# Mutational analysis of a nanobody designed against segregation and condensation protein B

The target is segregation and condensation protein B from Bacillus licheniformis.

Target sequence: MTLDIVNWKAIVEALLYAAGDEGLTKKQLLSVLEVDEAELLDIMLDVKETYEKEDRGIELVEYADTYMLSTKKEFAVYLKKLIEAPSKGLSQAALEVLAIVSYKQPITRAEVEEIRGVKSERILQSLVAKALLCEVGRADGPGRAILYGTTETFLEQFGLKTLEELPPLPENVEEDGVQEEADLFFENFNQTFEDLK

Starting nanobody, numbered sequentially along the chain: QVQLVESGGGLVQAGGSLRLSCAASGFTYSTAFMAWYRQAPGKEREWVAAINLARGGTRYADSVKGRFTISRDNAKNTVYLQMNSLKPEDTAVYYCNVVEALRGGYIEEYWGQGTQVTVSA

Structure prediction before any mutation:
């Protein structure tokens, strides 16, 4: 009876909460839950419907093959009133992406990845879900790539009044080490925020 | 209250130049982005260029790279689009767009009424 029913919704909620800003891929969920793809689809649709109810402040977000929990956009007015930022539990990778975007915005995912030398889709999704980044436009070209920018939440969490408070990048970087450029952005970012970690 | 006023459109021969202006007020520059879009008759609106008003970072559509330059004058609350080496395919209504990136990931988006650019062969 109820004792024998697997509470998939509670399990998925706990997993997504624990995964935090990186979320979980479809493949990870298949492996952990030990279900097939059709079963996972049914479970995730049920989870999504649960969060669609008007008495829930969070929602299930799906981007590409990754799932995560995020606050609902209709509550942004109330979230704007929140004085202090979310926890400072951002990963090193998230801080690197934030640094790149803060200096180079408006910027696409492909351009972030070019600078970092590694895939960054999940990190960008996570930073958008945390309201530290948002879509500020769409670039021309295949797929109409999202242009990312930092938000007022970003400025507040990092104690900035304007982005001009970030130190300037050295202009004579010989380039073009893509990894070297990313390290430079991150290093300058950290110098501004000595206690971020 | 946000207000956007475009100007500088007109008729020009291929190879010529025009400078579009967008006077914008009523928002904060710390989280604002301005962009130019264009829409040719019978086509969908397409993005042309964008600028971060706080730091001046710019982006361009491939079709206009090297010919168009977006710039800002924050003292005058104005963004410019310098259009050089114009081609007949640049003929469109050009729209100024402002996006404010607010708390909670909230976006405020504003559009001007547009200015016609016509490039004759």
């Amino acid at each position: 009876m109820t004792l024998d029913i697997v509470n998939w919704k509670a399990i998925v909620e706990a997993l997504l909460y624990a995964a935090g800003d990186e979320g979980l891929t479809k493949k990870q969920l298949l492996s952990v839950l030990e279900v097939d793809e059709a079963e996972l689809l049914d479970i995730m649709l049920d989870v999504k419907e649960t969060y669609e109810k008007e008495d829930r402040g969070i929602e299930l977000v799906e981007y590409a093959d990754t799932y995560m929990l995020s606050t609902k956009k209709e509550f942004a007015v109330y979230l704007k009133k929140l004085i202090e930022a979310p926890s400072k539990g951002l990963s090193q990778a998230a801080l690197e992406v934030l640094a790149i975007v803060s200096y180079k915005q408006p910027i696409t995912r492909a351009e972030v990845e070019e600078i970092r030398g590694v895939k960054s889709e999940r990190i960008l999704q996570s930073l958008v879900a945390k309201a530290l980044l948002c879509e500020v436009g769409r670039a021309d070209g295949p797929g109409r790539a999202i242009l990312y920018g930092t938000t007022e939440t970003f400025l507040e969490q990092f104690g900035l009044k304007t982005l001009e408070e970030l130190p300037p990048l050295p202009e004579n970087v010989e380039e073009d080490g893509v990894q070297e450029e990313a390290d430079l952005f991150f290093e300058n970012f950290n110098q501004t925020f000595e206690d971020l970690k | 209250q946000v207000q956007l006023v475009e100007s500088g459109g007109g008729l020009v021969q291929a190879g010529g130049s025009l400078r579009l202006s967008c006077a914008a007020s009523g928002f904060t520059y710390s989280t604002a982005f301005m962009a130019w879009y264009r829409q040719a008759p019978g086509k969908e609106r397409e993005w042309v260029a964008a600028i971060n008003l706080a730091r001046g970072g710019t982006r361009y559509a491939d079709s206009v790279k090297g010919r168009f330059t977006i710039s800002r004058d924050n003292a005058k609350n104005t963004v410019y689009l310098q259009m050089n080496s114009l081609k007949p395919e640049d003929t469109a209504v050009y729209y100024c767009n402002v996006v404010e990136a607010l708390r909670g990931g909230y976006i405020e988006e504003y559009w001007g009424q547009g200015t016609q650019v016509t490039v004759s062969a």

All structures and binding outcomes described here are computational predictions, and none has been measured.

## 1. S30R+A54G+E100R+A101I

In the starting binder, Ser30 touches target Thr162, Ala54 touches target Leu163, and Glu100 has no steady partner. Binder Ala101 rests on target Thr151 and forms a backbone-to-backbone hydrogen bond with Glu152. The combination S30R+A54G+E100R+A101I is predicted to strongly disfavor binding.

The variant cannot be placed reliably on the target, and no single mutation can be blamed. The starting design remains the parent, the best design so far.

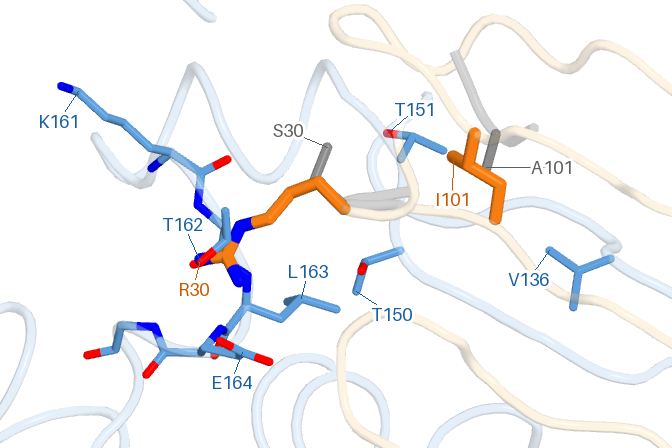
S30R and A101I overlaid on the parent's pose near target Thr151 and Thr162, with old side chains gray, new ones orange and target residues blue. Throughout, dashed lines are the polar contacts of just the one model drawn; the text goes by what most predictions agree on, which may be fewer bonds.

## 2. T31I

Binder Thr31, in CDR1, lies against target Glu152 and Leu155. The T31I variant is expected to bind less avidly than the parent and is set aside.

Its bound position is uncertain. Isoleucine keeps the branching of threonine but adds bulk and lacks the hydroxyl, which may suit the neighboring glutamate poorly.

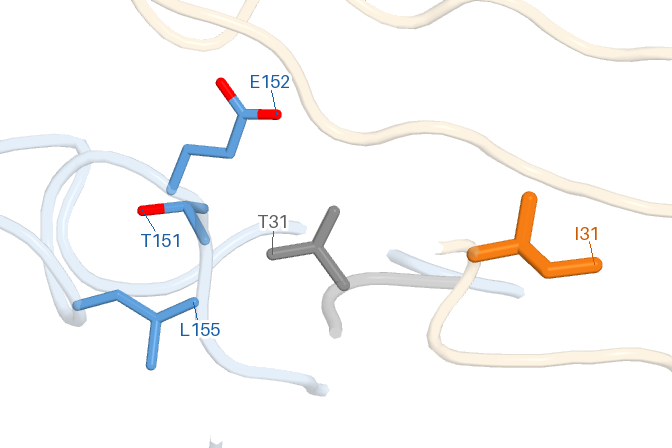
T31I overlaid on the parent's pose, beside target Thr151, Glu152 and Leu155.

## 3. T31K+R55V

The binder next receives T31K+R55V, altering Thr31 again along with Arg55 of CDR2, which contacts target Tyr103 and Leu163 and hydrogen bonds to the latter's backbone. The predicted outcome is a decline in binding, and the parent stands.

No dependable pose emerges. Together with round 2, this suggests that position 31 dislikes larger side chains, even a positive one near target Glu152, although R55V may contribute.

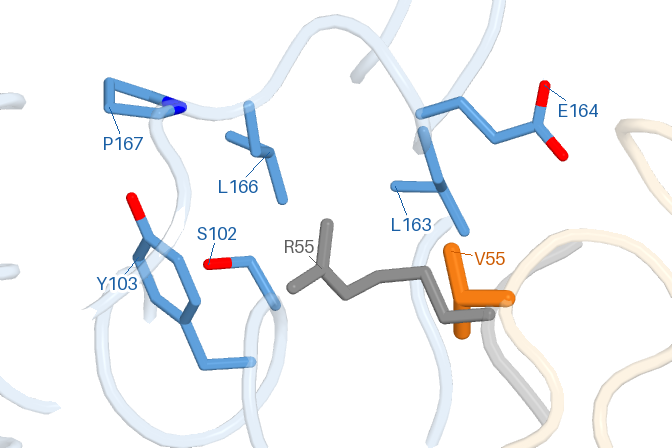
R55V with target Tyr103, Leu163 and Glu164.

## 4. R55L+I107T

R55L+I107T replaces binder Arg55, beside target Tyr103 and Leu163, and Ile107 of CDR3, which touches target Cys134. The modelled grip on the target tightens, and this variant becomes the parent.

Leu55 keeps the Leu163 contact while giving up Tyr103 and the hydrogen bond, and Thr107 still meets Cys134. Pairing leucine with leucine may cost less than immobilizing a flexible arginine, but either mutation could supply the gain.

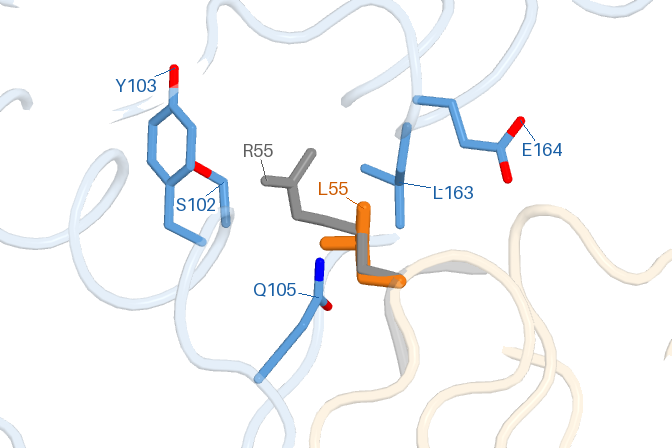
R55L near target Tyr103, Gln105 and Leu163, with the old binder overlaid on the new pose.

## 5. A101G+L102I

Binder Ala101 holds CDR3 against target Thr151 and the Glu152 backbone, whereas its neighbor Leu102 only grazes those residues. A101G+L102I is computed to weigh heavily against binding and is not retained.

The variant has no well-defined pose. Glycine removes a methyl group and frees the backbone, which could unsettle the hydrogen bond, though an effect of L102I cannot be excluded.

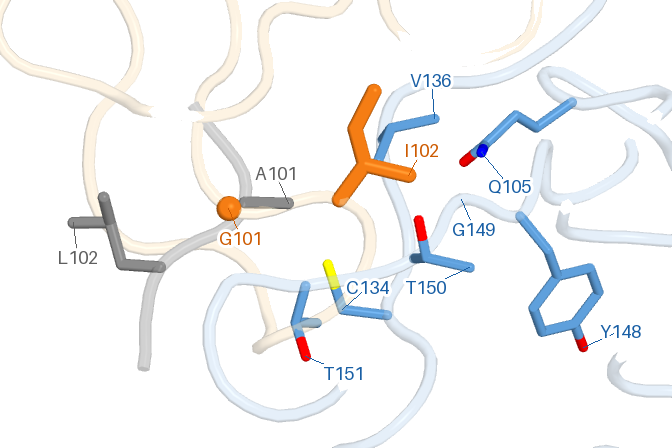
A101G and L102I overlaid on the parent's pose, near target Val136, Thr150 and Thr151.

## 6. R103N

Binder Arg103 lies along target Glu156 and forms a salt bridge with it. The R103N variant is predicted to bind less avidly than the parent, which is kept.

Asn103 touches target Glu152 and hydrogen bonds to Thr153 and Glu156. In this background, neutral bonds apparently fall short of replacing a charge pair on an acidic surface.

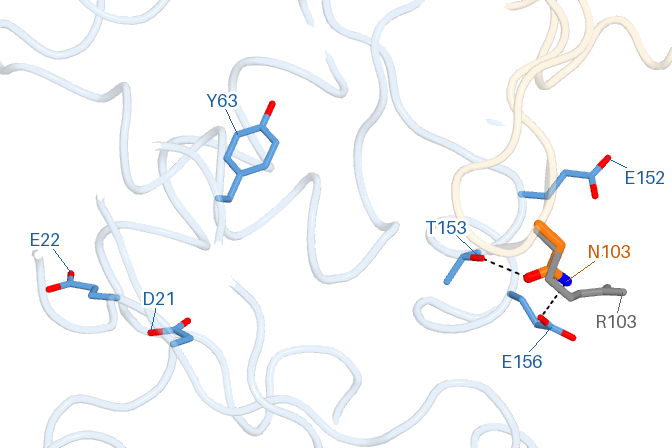
R103N with target Glu152, Thr153 and Glu156.

## 7. N52D

The mutation N52D puts a negative charge where binder Asn52 meets target Gln105. The computed outcome is essentially no change in binding, so asparagine stays.

Asp52 maintains the contact, and binder Leu55 additionally reaches target Glu164. Aspartate closely matches asparagine in shape, which probably accounts for the tolerance.

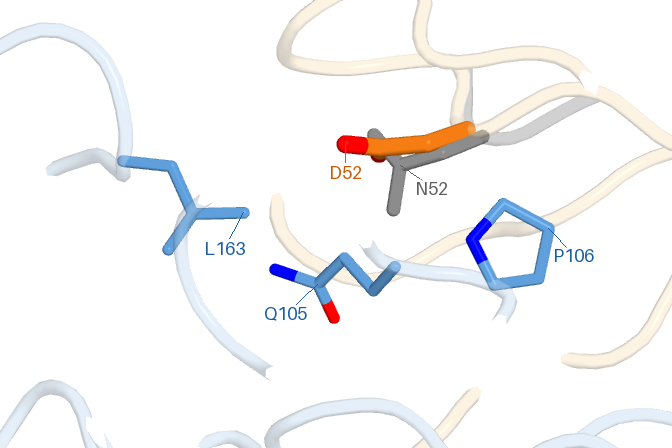
N52D with target Gln105, Pro106 and Leu163.

## 8. A101Y

A101Y alters only the binder alanine that sits on target Thr151 and bonds to the Glu152 backbone. The predicted grip loosens sharply, and the mutation is discarded.

No reliable complex is obtained. Backbones this close presumably leave little room for an aromatic ring, and similar crowding may have affected isoleucine in round 1.

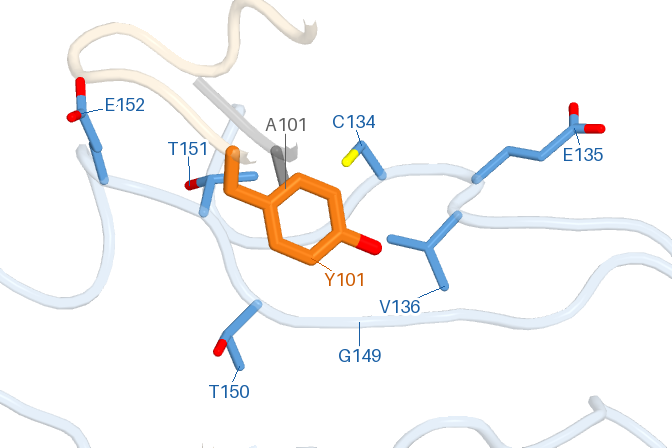
A101Y overlaid on the parent's pose, among target Cys134, Val136, Thr151 and Glu152.

## 9. N52R

Binder Asn52, against target Gln105, is now exchanged for a long, positive residue. N52R is predicted to greatly disfavor binding, leaving the parent in place.

The new contacts cannot be assigned with confidence. Since aspartate is tolerated, the site seems to need a compact side chain, although the effects of size and charge are not separated.

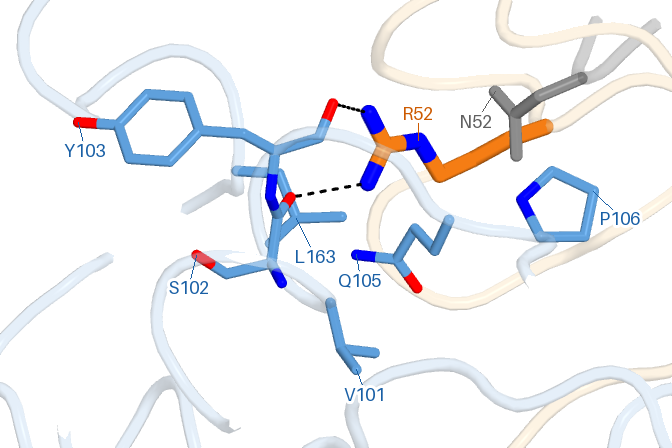
N52R with target Tyr103, Gln105 and Pro106.

## 10. G57N

Binder Gly57, in CDR2, only brushes target Gln105 and Pro106. The G57N variant is expected to bind more avidly than the parent and replaces it.

Asn57 hydrogen bonds to the target backbone at Tyr103 and Gln105. Binder Leu55 also gains contact with Gln105, while framework Trp47 loses target Leu147. The benefit probably comes from the amide reaching backbone groups that glycine leaves unengaged.

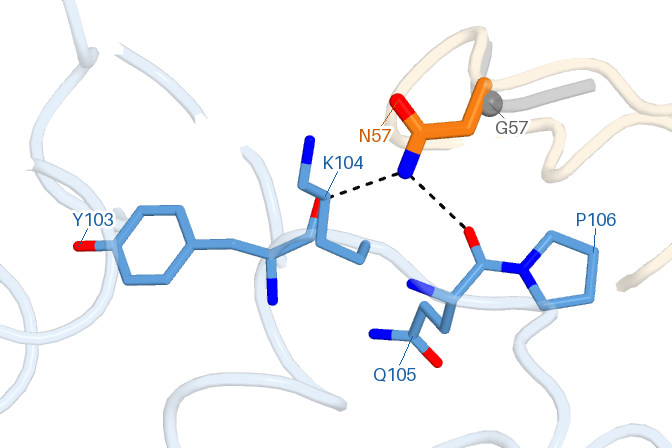
G57N with target Tyr103, Lys104, Gln105 and Pro106.

## 11. F33Y+L55R

The binder is changed by F33Y+L55R. Its Phe33 covers target Gln105, Pro106, Val136 and Gly149, and its Leu55 touches Gln105 and Leu163. Predicted binding declines, and neither mutation is kept.

Tyr33 hydrogen bonds to target Gln105 and the Thr150 backbone but leaves Pro106. Arg55 recovers its original contacts, while binder Asn57 loses its bond to Gln105. The added polar bonds may not repay these losses. The result fits a preference for Leu55 without isolating it.

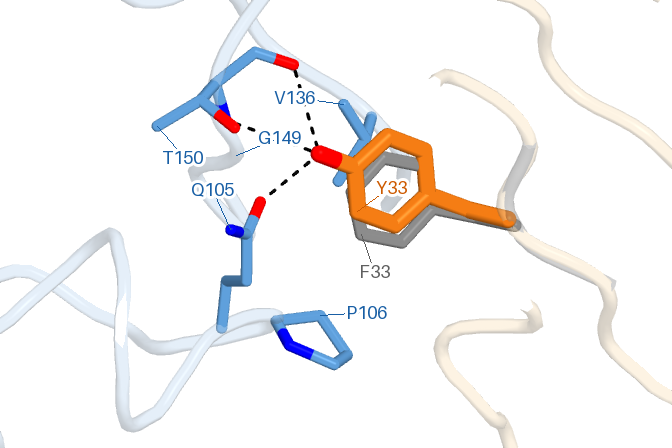
F33Y with target Gln105, Pro106, Val136, Gly149 and Thr150.

## 12. F33A+L102Y

F33A+L102Y removes the binder ring spanning target Gln105, Pro106, Val136 and Gly149, and enlarges binder Leu102, which skims Thr151 and Glu152. The modelled grip loosens greatly, so the parent is unchanged.

Ala33 reaches only Val136, and Tyr102 remains marginal. Framework Tyr37 gains a hydrogen bond to the backbone of target Arg138. Lost aromatic packing is the likelier cause, though the mutations are tested together.

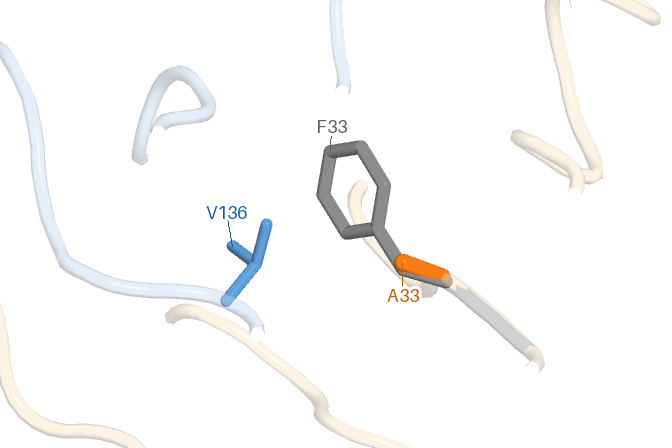
F33A beside target Val136, with the old binder overlaid on the new pose.

## 13. S30R+R103S

Binder Ser30 now makes only glancing contact with target Leu155 and Lys161 through Leu163. Binder Arg103 pairs with target Glu156 and bonds through its own backbone to Glu152. S30R+R103S has a roughly neutral influence on predicted binding and is not adopted.

Arg30 lies on Leu155 and hydrogen bonds to the Lys161 backbone, while Ser103 retains just a hydrogen bond to Glu156. A gain at position 30 may offset the lost salt bridge, or both effects may be small.

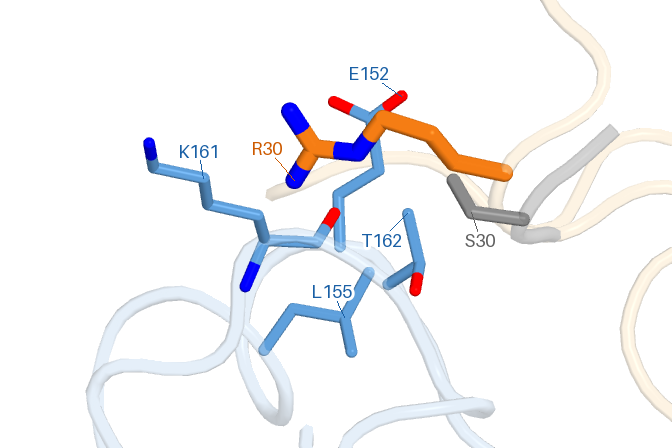
S30R with target Glu152, Leu155, Lys161 and Thr162.

## 14. Y106R

Binder Tyr106 belongs to CDR3 but has no persistent contact with the target. The Y106R variant is expected to bind about as well as the parent, which is retained.

Arg106 likewise finds no partner, so this position probably contributes little to the interface.

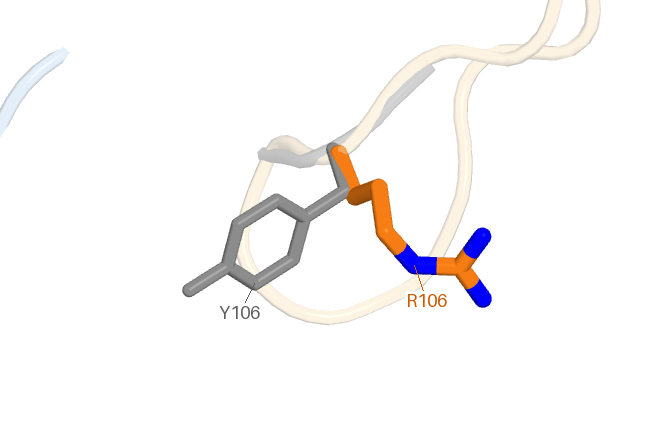
Y106R, with no target residue near enough to be drawn.

## 15. F33I+N57T

F33I+N57T changes the binder's ring over target Gln105, Pro106, Val136 and Gly149, and its amide bonded to the Tyr103 and Gln105 backbone. The computed outcome is a decline in binding, and the pair is dropped.

Ile33 keeps only Pro106 and Val136, and Thr57 bonds only to Gln105. Binder Tyr37, Trp47 and Arg103 gain interactions with target Arg138, Leu147 and Glu152, respectively, but these apparently cannot make up for thinner contact at the mutated sites.

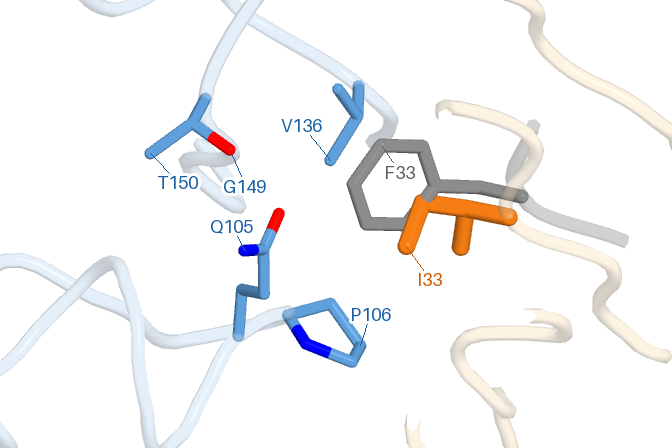
F33I with target Gln105, Pro106, Val136 and Gly149.

## 16. T31A+F33I+N57L+A101G

In the parent, Thr31 touches target Glu152, Phe33 covers the patch around target Pro106 and Val136, and Asn57 and Ala101 bond to the target backbone. With T31A+F33I+N57L+A101G, the predicted grip slackens severely, and the parent stands.

No trustworthy pose results. Leucine cannot reproduce the side-chain bonds of asparagine, and A101G again accompanies a large loss, but individual contributions remain unresolved.

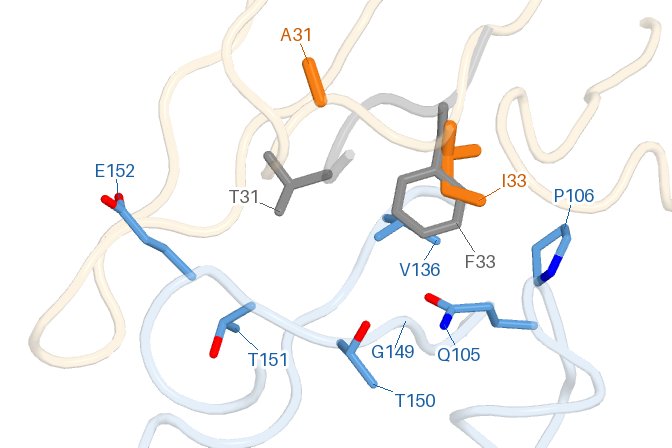
F33I and T31A with target Gln105, Pro106, Val136 and Glu152.

## 17. T28D+S30R+A54V+E100S

Binder Thr28 and Glu100 lack steady partners, Ser30 lightly touches the region around target Lys161, and Ala54 rests on target Leu163. T28D+S30R+A54V+E100S is predicted to favor binding, and all four mutations are carried forward.

Arg30 forms a salt bridge with target Glu152, and Val54 contacts both Leu163 and Glu164. Ser100 remains unengaged, while Asp28 brings a like charge near Glu152. Binder Thr31 gains target Thr151, and Trp47 regains target Leu147. The salt bridge and wider packing plausibly outweigh any repulsion, but no mutation can be credited alone.

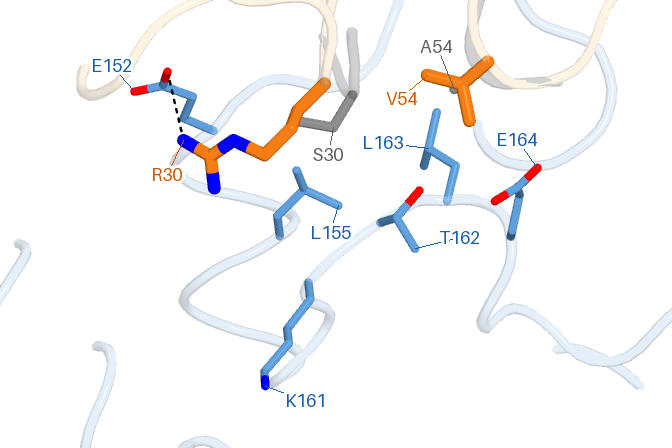
S30R and A54V with target Glu152, Leu155, Leu163 and Glu164.

## The resulting design and the target's preferences

The best design comes from round 17 and carries T28D+S30R+A54V+R55L+G57N+E100S+I107T. Its interface is modelled with confidence, and it is predicted to bind far better than the starting nanobody.

Final sequence: QVQLVESGGGLVQAGGSLRLSCAASGFDYRTAFMAWYRQAPGKEREWVAAINLVLGNTRYADSVKGRFTISRDNAKNTVYLQMNSLKPEDTAVYYCNVVSALRGGYTEEYWGQGTQVTVSA

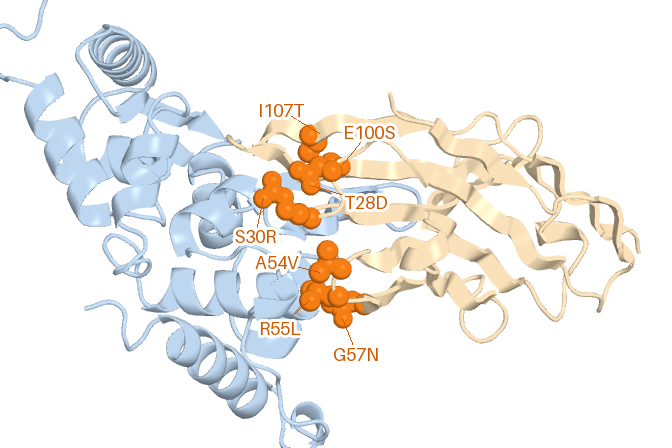
The final complex, with the target pale blue, the binder pale orange and side chains that differ from the start as orange spheres.

The predictions favor a binder with phenylalanine at position 33, covering target Gln105, Pro106, Val136 and Gly149, and alanine at 101, where the two backbones meet. In CDR2 they favor a compact residue at 52 and asparagine at 57 to engage the target backbone. Nonpolar Val54 and Leu55 appear to suit target Leu163, although each arrives alongside other mutations. Binder arginines at 30 and 103 complement target Glu152 and Glu156, with more direct evidence for 103. Binder Trp47, Arg59, Val99 and Gly104 also line the interface but are untested.

The predictions argue against tyrosine at 101, arginine at 52, asparagine at 103 and enlarging Thr31. Less directly, they discourage glycine or isoleucine at 101 and replacing Phe33 with alanine, isoleucine or tyrosine. New hydrogen bonds appear most useful where they fill an unused site without sacrificing the packing of Phe33 or an existing salt bridge.